# Reading the interface of a minibinder for Bsr8247

The target is the Bsr8247 protein from *Bradyrhizobium*.

Target sequence: MVKLARVRCINKTDRMNPHERIESVGGEYSNGSQWKQSVVQTIRDIESGEWEFYVEEDGLMAGVVVAEHNGHKYIKTTADGVQPDNLLSLAECP

Starting binder sequence: MSPEEIIQLIIDFIEGNFPKVKVRDEDGKLIVEMDFPKFPRWFLRRVGKKLVKQNNLNLKVEIIPPQ

Predicted structure:
Amino acid sequence: MVKLARVRCINKTDRMNPHERIESVGGEYSNGSQWKQSVVQTIRDIESGEWEFYVEEDGLMAGVVVAEHNGHKYIKTTADGVQPDNLLSLAECP
Amino acid sequence: MSPEEIIQLIIDFIEGNFPKVKVRDEDGKLIVEMDFPKFPRWFLRRVGKKLVKQNNLNLKVEIIPPQ
């Protein structure tokens, strides 16, 4: 089965540009246990095809995808035209 | 494990991870019904297609919008 993880928080870099703003993501597995990992590991997990990450707030849900800007990979939420981008608005992980 | 048992495991997996989603098997389709105010059809379709492919099933995944 594909592995699913809800992202509930991020840790930000001191970079201003949104393509480099996320250092780490954290959240909760489907069984309720908590996790935190680097954005680099998150990109590897998504690109392996074994993991799917998502955000969910107040009935709004968006998938997390790998994107690329000038050869630099990063993560963002994606929508089919009905969802806001929620990653940069998440709280900082403890 | 029979195809029917595998399909039920997929249903249980999706419904367990997304409590507001209902899933059923109907006429060679995996029918996914959402109960969210906003509907991320591409994400749930992608998850459903991965589950079908990973289990070597030949089901079409169909997403039904919220009521």
């Amino acid at each position: 089965m594909v592995k699913l993880a809800r992202v509930r928080c991020i840790n930000k870099t001191d970079r201003m540009n949104p393509h480099e703003r996320i250092e780490s993501v954290g959240g909760e597995y489907s069984n309720g246990s908590q996790w935190k990992q680097s954005v680099v590991q998150t990109i590897r997990d998504i690109e392996s095809g074994e993991w799917e990450f998502y955000v969910e707030e107040d009935g709004l849900m968006a998938g997390v995808v790998v994107a690329e800007h000038n050869g630099h990979k990063y993560i963002k939420t994606t929508a089919d035209g009905v969802q806001p981008d929620n990653l940069l608005s998440l709280a900082e992980c403890p | 494990m029979s195809p029917e048992e595998i399909i039920q495991l997929i249903i249980d997996f999706i419904e367990g991870n997304f409590p507001k989603v209902k899933v059923r098997d109907e006429d060679g389709k995996l029918i996914v019904e959402m109960d969210f105010p906003k509907f991320p059809r591409w994400f749930l379709r992608r998850v459903g297609k991965k589950l079908v492919k990973q289990n070597n099933l030949n089901l079409k995944v169909e997403i039904i919008p919220p009521q």

All structures and effects on binding described here are predicted by computation, and none has been measured.

## 1. W42S

Binder W42, in helix 2, lies against target G63, V65, T78 and D80. With serine in its place, the modelled interface improves. S42 gives up the ring's broad contact but hydrogen-bonds to target D80 through both backbone and side chain. A small hydroxyl group probably suits this carboxylate better than a bulky ring does. This variant becomes the working design.

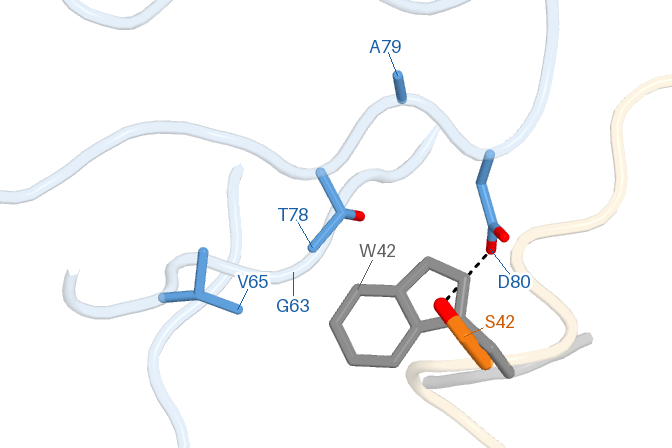
W42S beside target G63, V65, T78 and D80, with the old side chain gray, the new one orange and target residues blue. Each close-up shows one of several predicted models, with close polar atoms joined by dashes; the discussion ignores those that don't recur across predictions.

## 2. P40W

In the loop before helix 2, binder P40 rests on target M61. Tryptophan here leaves the ranking about level. W40 contacts target G59, L60 and M61 and hydrogen-bonds to the G59 backbone, but the backbone of binder R41 loses its bond to target D80. The gains and losses may cancel, and the working design keeps proline.

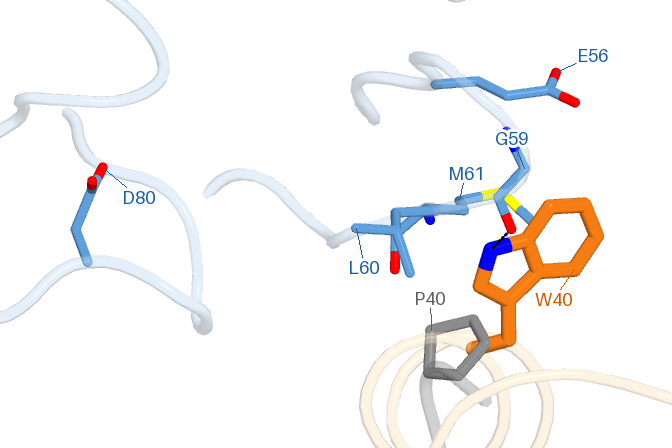
P40W with target G59, L60, M61 and D80.

## 3. I10W

Binder I10, in helix 1, only grazes target M1. The tryptophan variant ranks far lower and is dropped. It cannot be placed reliably on the target, so there are no new contacts to interpret. One possibility is that the large ring disturbs the binder's own packing.

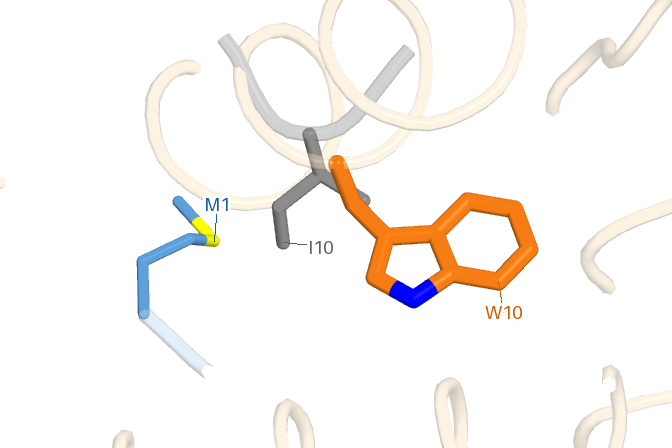
I10W near target M1.

## 4. P37K

Loop residue P37 has no consistent target contact in the working design. The lysine variant is superior by the score and is carried forward. K37 itself merely brushes target L60 and V82, but its neighbours shift: binder K38 gains a backbone-to-backbone hydrogen bond with target M61, binder F39 meets that same methionine, and binder P40 reaches target D80. Proline restricts the backbone, so removing it plausibly lets the loop settle along the target strand.

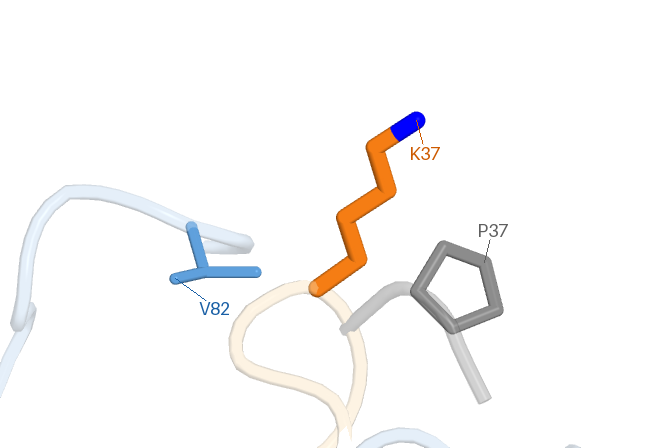
P37K near target V82.

## 5. Q54I

Binder Q54, in helix 2, touches target M1 and V2 and hydrogen-bonds to the V2 backbone. On mutation to isoleucine, the modelled interface deteriorates sharply, and no dependable binding arrangement emerges. An isoleucine side chain cannot form hydrogen bonds, which may explain the loss. Q54 stays.

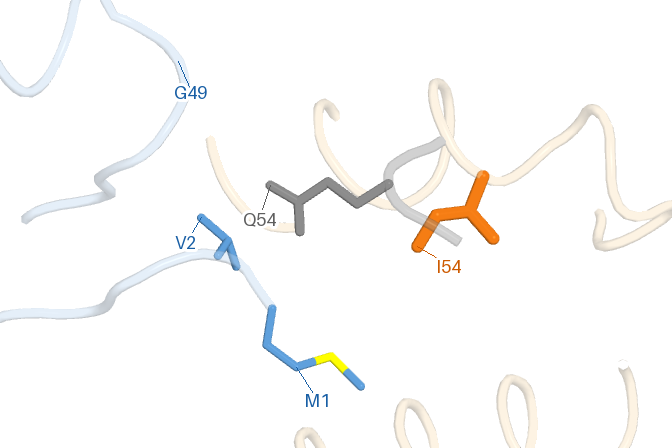
Q54I laid onto the earlier design's pose, with target M1, V2 and G49.

## 6. N55V

The next binder residue, N55, makes only glancing contact with target M1. Valine here is far inferior by the score, leaves the binder's placement uncertain and is discarded. So light a contact does not explain the result, although valine's branching close to the backbone is generally unfavorable in a helix.

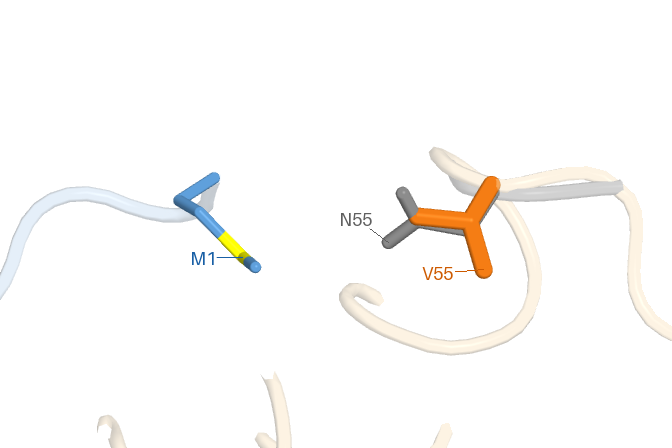
N55V near target M1.

## 7. L51Y

Binder L51 sits in helix 2 against target M1 and V2. With tyrosine, the design ranks far lower and yields no trustworthy model of the complex. Leucine probably fits this nonpolar spot more easily than a longer ring with a polar tip. The working design is unchanged.

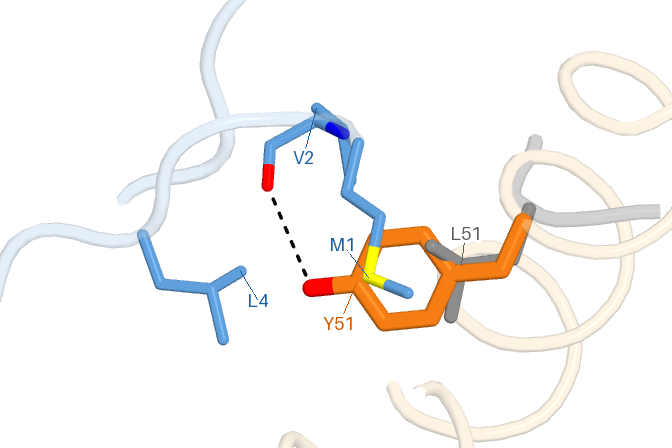
L51Y with target M1, V2 and L4.

## 8. Q54Y

Tyrosine now replaces binder Q54, which contacts target M1 and V2 and bonds to the V2 backbone. The variant is far inferior by the score, with no reliable pose, and is set aside. Tyrosine can form hydrogen bonds where isoleucine cannot, so the two results suggest that glutamine's particular reach and amide geometry matter.

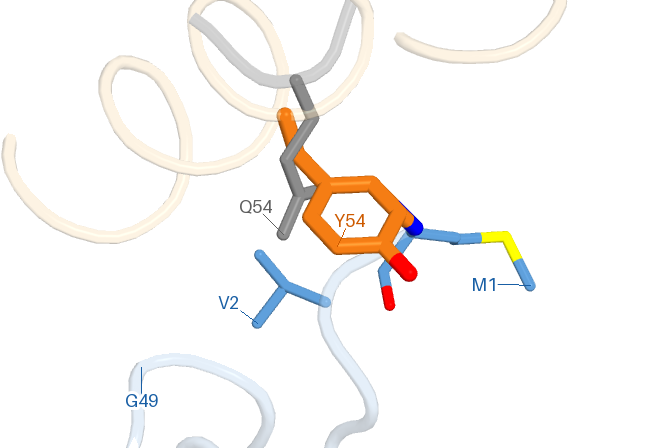
Q54Y with target M1, V2 and G49.

## 9. R41K

At the start of helix 2, binder R41 hydrogen-bonds through its backbone to target D80. Changing it to lysine makes no appreciable difference to the ranking. K41 forms the same bond, as expected when a contact uses the main chain, and it also preserves the positive charge. The working design retains arginine.

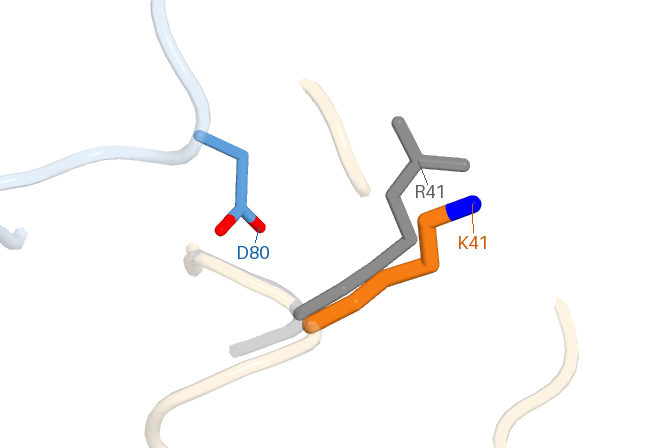
R41K beside target D80.

## 10. L44K

Binder L44, in helix 2, lightly touches target M61. Lysine makes the modelled interface deteriorate severely, and the binder has no well-defined position on the target. A likely cause is the cost of putting a charge in nonpolar surroundings, whether at the interface or within the binder. The mutation is not kept.

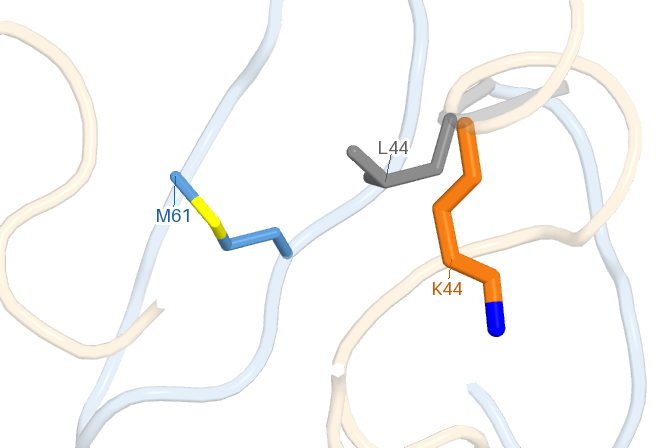
L44K near target M61.

## 11. L9F/K38Q/S42R

Binder L9 skims target M1, binder K38 lies on target L60 and pairs backbones with M61, and binder S42 hydrogen-bonds to target D80. The triple variant ranks lower and is left behind.

F9 makes fuller contact with target M1. Q38 and R42 keep their backbone bonds, but Q38 loses the contact with target L60, and R42 leans on target D80 without serine's side-chain bond. These losses may outweigh the gain, though no single mutation can be blamed.

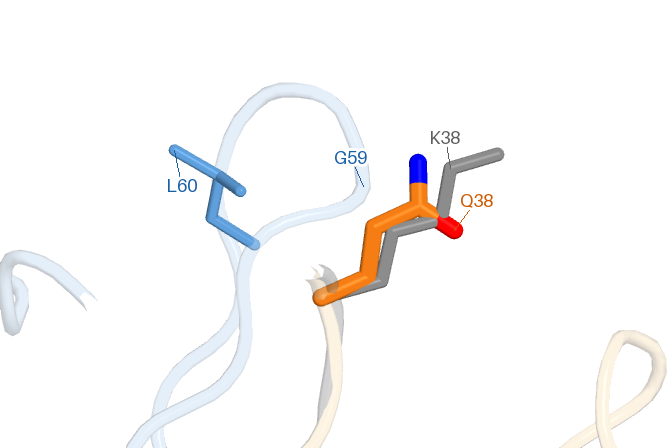
K38Q with target G59 and L60.

## 12. P40S

In the working design, binder P40 now touches target M61, A62 and D80. The modelled interface improves with serine. S40 forms a backbone-to-backbone hydrogen bond with target M61 and a side-chain bond to target D80, while binder L44 settles against M61.

Serine offers a backbone NH and a hydroxyl, both of which proline lacks. Tryptophan also has the NH yet brought no gain on an earlier working design, so serine's small size and hydroxyl probably matter too. S40 joins the working design.

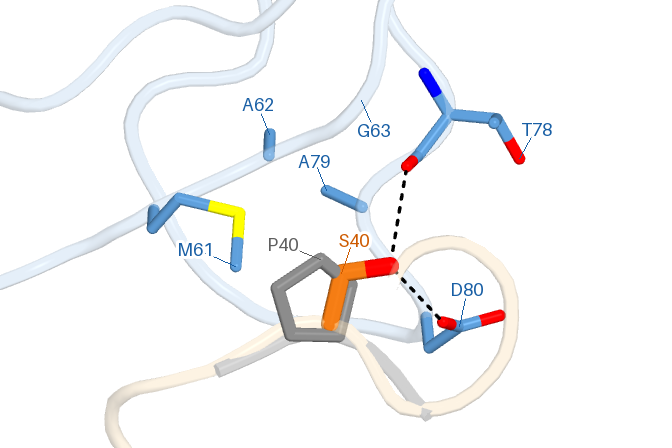
P40S with target M61, A62, G63 and D80.

## 13. F13M/S42H/L44W

Binder F13 covers target M1, V2 and L4, binder S42 bonds to target D80, and binder L44 contacts target M61. Together, the mutations rank far lower, and none is adopted.

Binder M13 reaches only target M1, and H42 touches target T78 with no bonds to D80. W44 adds contact with target L4, apparently too little to compensate. Thinner packing at the target's N-terminus and the lost D80 bonds are both plausible causes, but this variant cannot separate them.

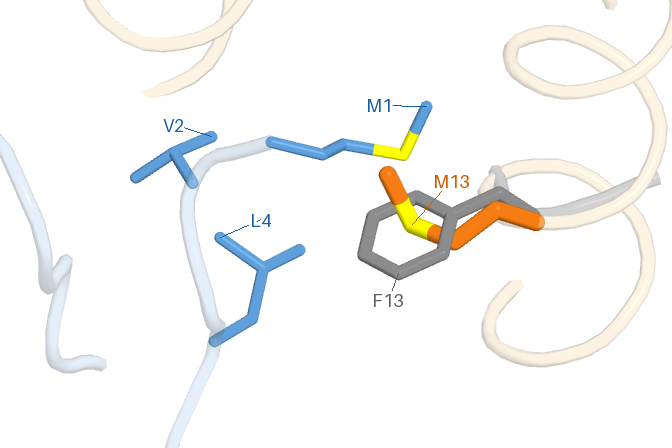
F13M with target M1, V2 and L4.

## 14. V47H

Binder V47, midway along helix 2, rests against target E52. The histidine variant is much inferior by the score, so valine remains. H47 contacts target L4 instead, binder R46 loses its salt bridge to target E52, and binder F13 loses target V2. The larger, more polar ring seems to unsettle the contacts around it.

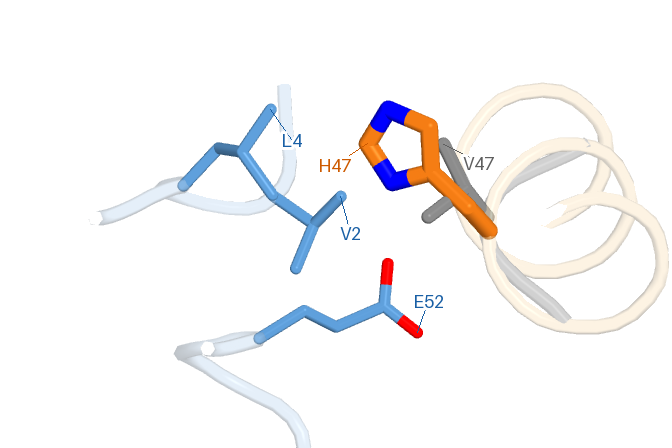
V47H with target V2, L4 and E52.

## 15. R46N

Binder R46 lies along target E52 and forms a salt bridge with it. With asparagine, the modelled interface deteriorates greatly. N46 hardly reaches the glutamate, and binder F43 loses contact with it as well. A short, neutral side chain presumably cannot replace arginine's reach and charge, and the mutation is dropped.

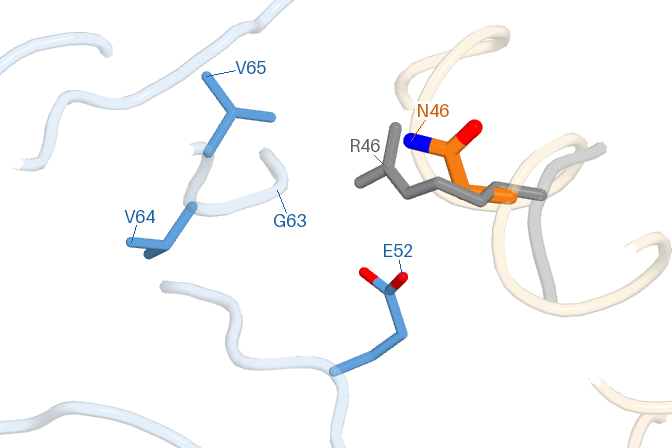
R46N with target E52, G63, V64 and V65.

## 16. R46W

Binder R46, the salt-bridge partner of target E52, is changed to tryptophan. This variant ranks far below the working design, which keeps arginine. W46 still touches the glutamate but cannot pair with its charge, and binder V47 and K50 no longer pack against it. Since small and large neutral replacements both fare poorly, positive charge is probably what this position needs.

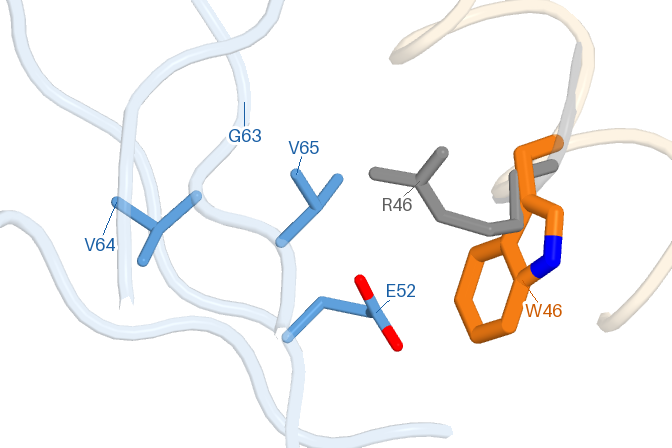
R46W with target E52, G63, V64 and V65.

## 17. K38Y

Binder K38 contacts target L60 and shares a backbone hydrogen bond with target M61. Tyrosine is inferior by the score and is not retained. Y38 preserves both interactions and adds contact with target G59, while binder R41 gains a bond to the backbone of target D80. The contacts do not explain the decline, and show that touching more of the target need not raise the ranking.

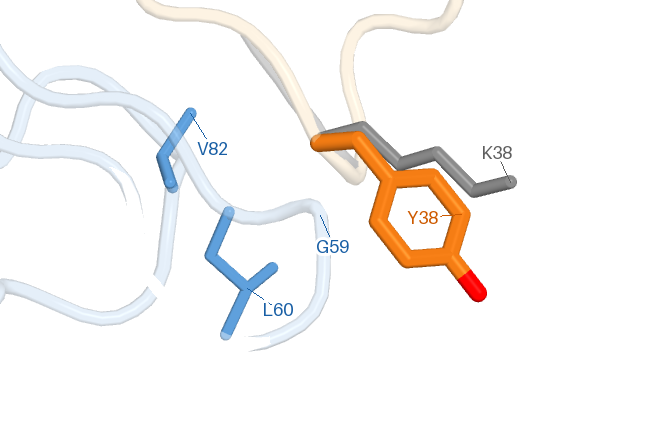
K38Y with target G59, L60 and V82.

## 18. F13Y/M34L/L44F

Binder F13 lies over target M1, V2 and L4, binder M34 in strand 2 has no persistent target contact, and binder L44 meets target M61. The combination ranks higher and becomes the working design.

Y13 keeps a ring against target M1 and L4 and adds a hydrogen bond to the V2 backbone. F44 stays on target M61, and L34 remains off the interface. Binder F18 and V47 gain contact with target M61 and L4, respectively. The new bond and fuller nonpolar packing may both help, as might an internal effect of L34, but the credit belongs to the set.

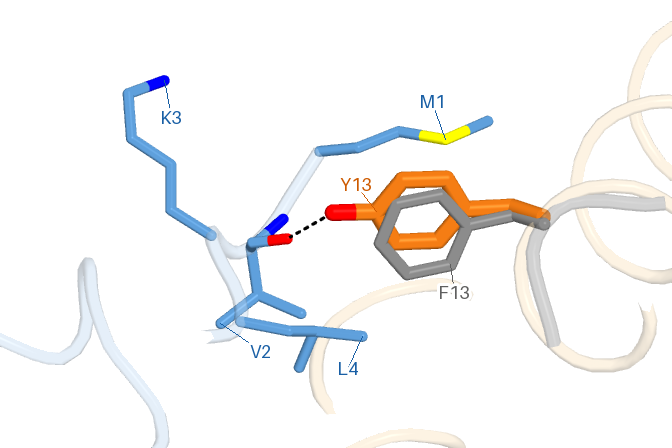
F13Y with target M1, V2, K3 and L4.

## 19. L51Y

Binder L51, still against target M1 and V2, is mutated to tyrosine in the updated working design. The modelled interface deteriorates, and leucine is kept.

This time there is a pose to examine. Y51 hydrogen-bonds to the backbone of target V2, while binder Y13 switches its bond from there to the backbone of target L4, and binder K50 loses its hold on target G49. Tyrosine appears to compete for a backbone site that already has partners.

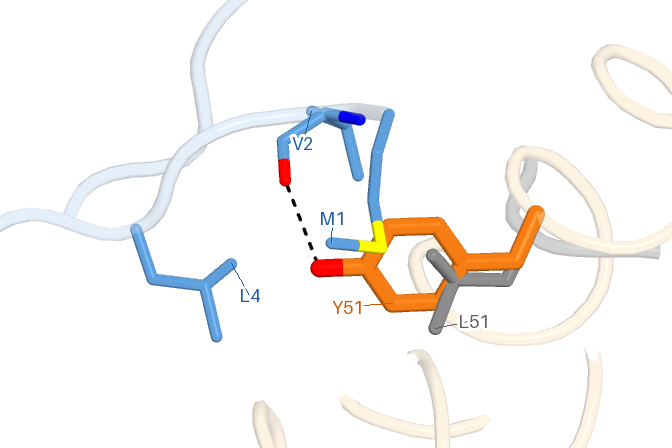
L51Y with target M1, V2 and L4.

## The best design and what the target wants

The best design is variant 18, which carries F13Y/M34L/P37K/P40S/W42S/L44F. It ranks far higher than the start, and its interface is predicted with confidence.

Final binder sequence: MSPEEIIQLIIDYIEGNFPKVKVRDEDGKLIVELDFKKFSRSFFRRVGKKLVKQNNLNLKVEIIPPQ

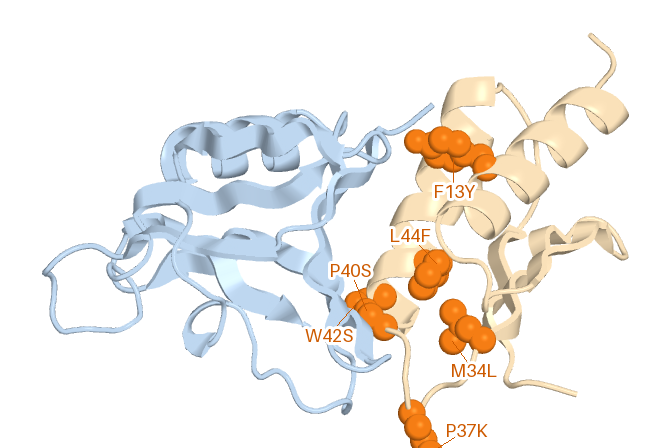
The final complex, with the target pale blue, the binder pale orange and side chains that differ from the start as orange spheres.

At the target's N-terminal M1, V2 and L4, the predictions favor nonpolar cover combined with hydrogen bonds to the V2 backbone. The binder supplies these with an aromatic ring at 13 (tyrosine in the best design), leucine at 51 and glutamine at 54.

Around target M61 and D80, they favor a loop without prolines at binder 37 and 40, pairing backbones with M61 through positions 38 and 40. Small serines at 40 and 42 bond to D80, while position 41 uses its backbone and accepts arginine or lysine. Binder F18, F39, F43 and F44 give the target methionine a nonpolar surround.

At target E52, they favor long, positive side chains: binder R46, supported by the salt bridge from K50, with a compact valine at 47.

The predictions argue against a neutral residue at binder 46, lysine at 44, bulky rings at 10, 38, 47 or 51, and replacing the amides at 54 and 55. Large side chains at 42 also look unfavorable, although part of that evidence comes from combined mutations.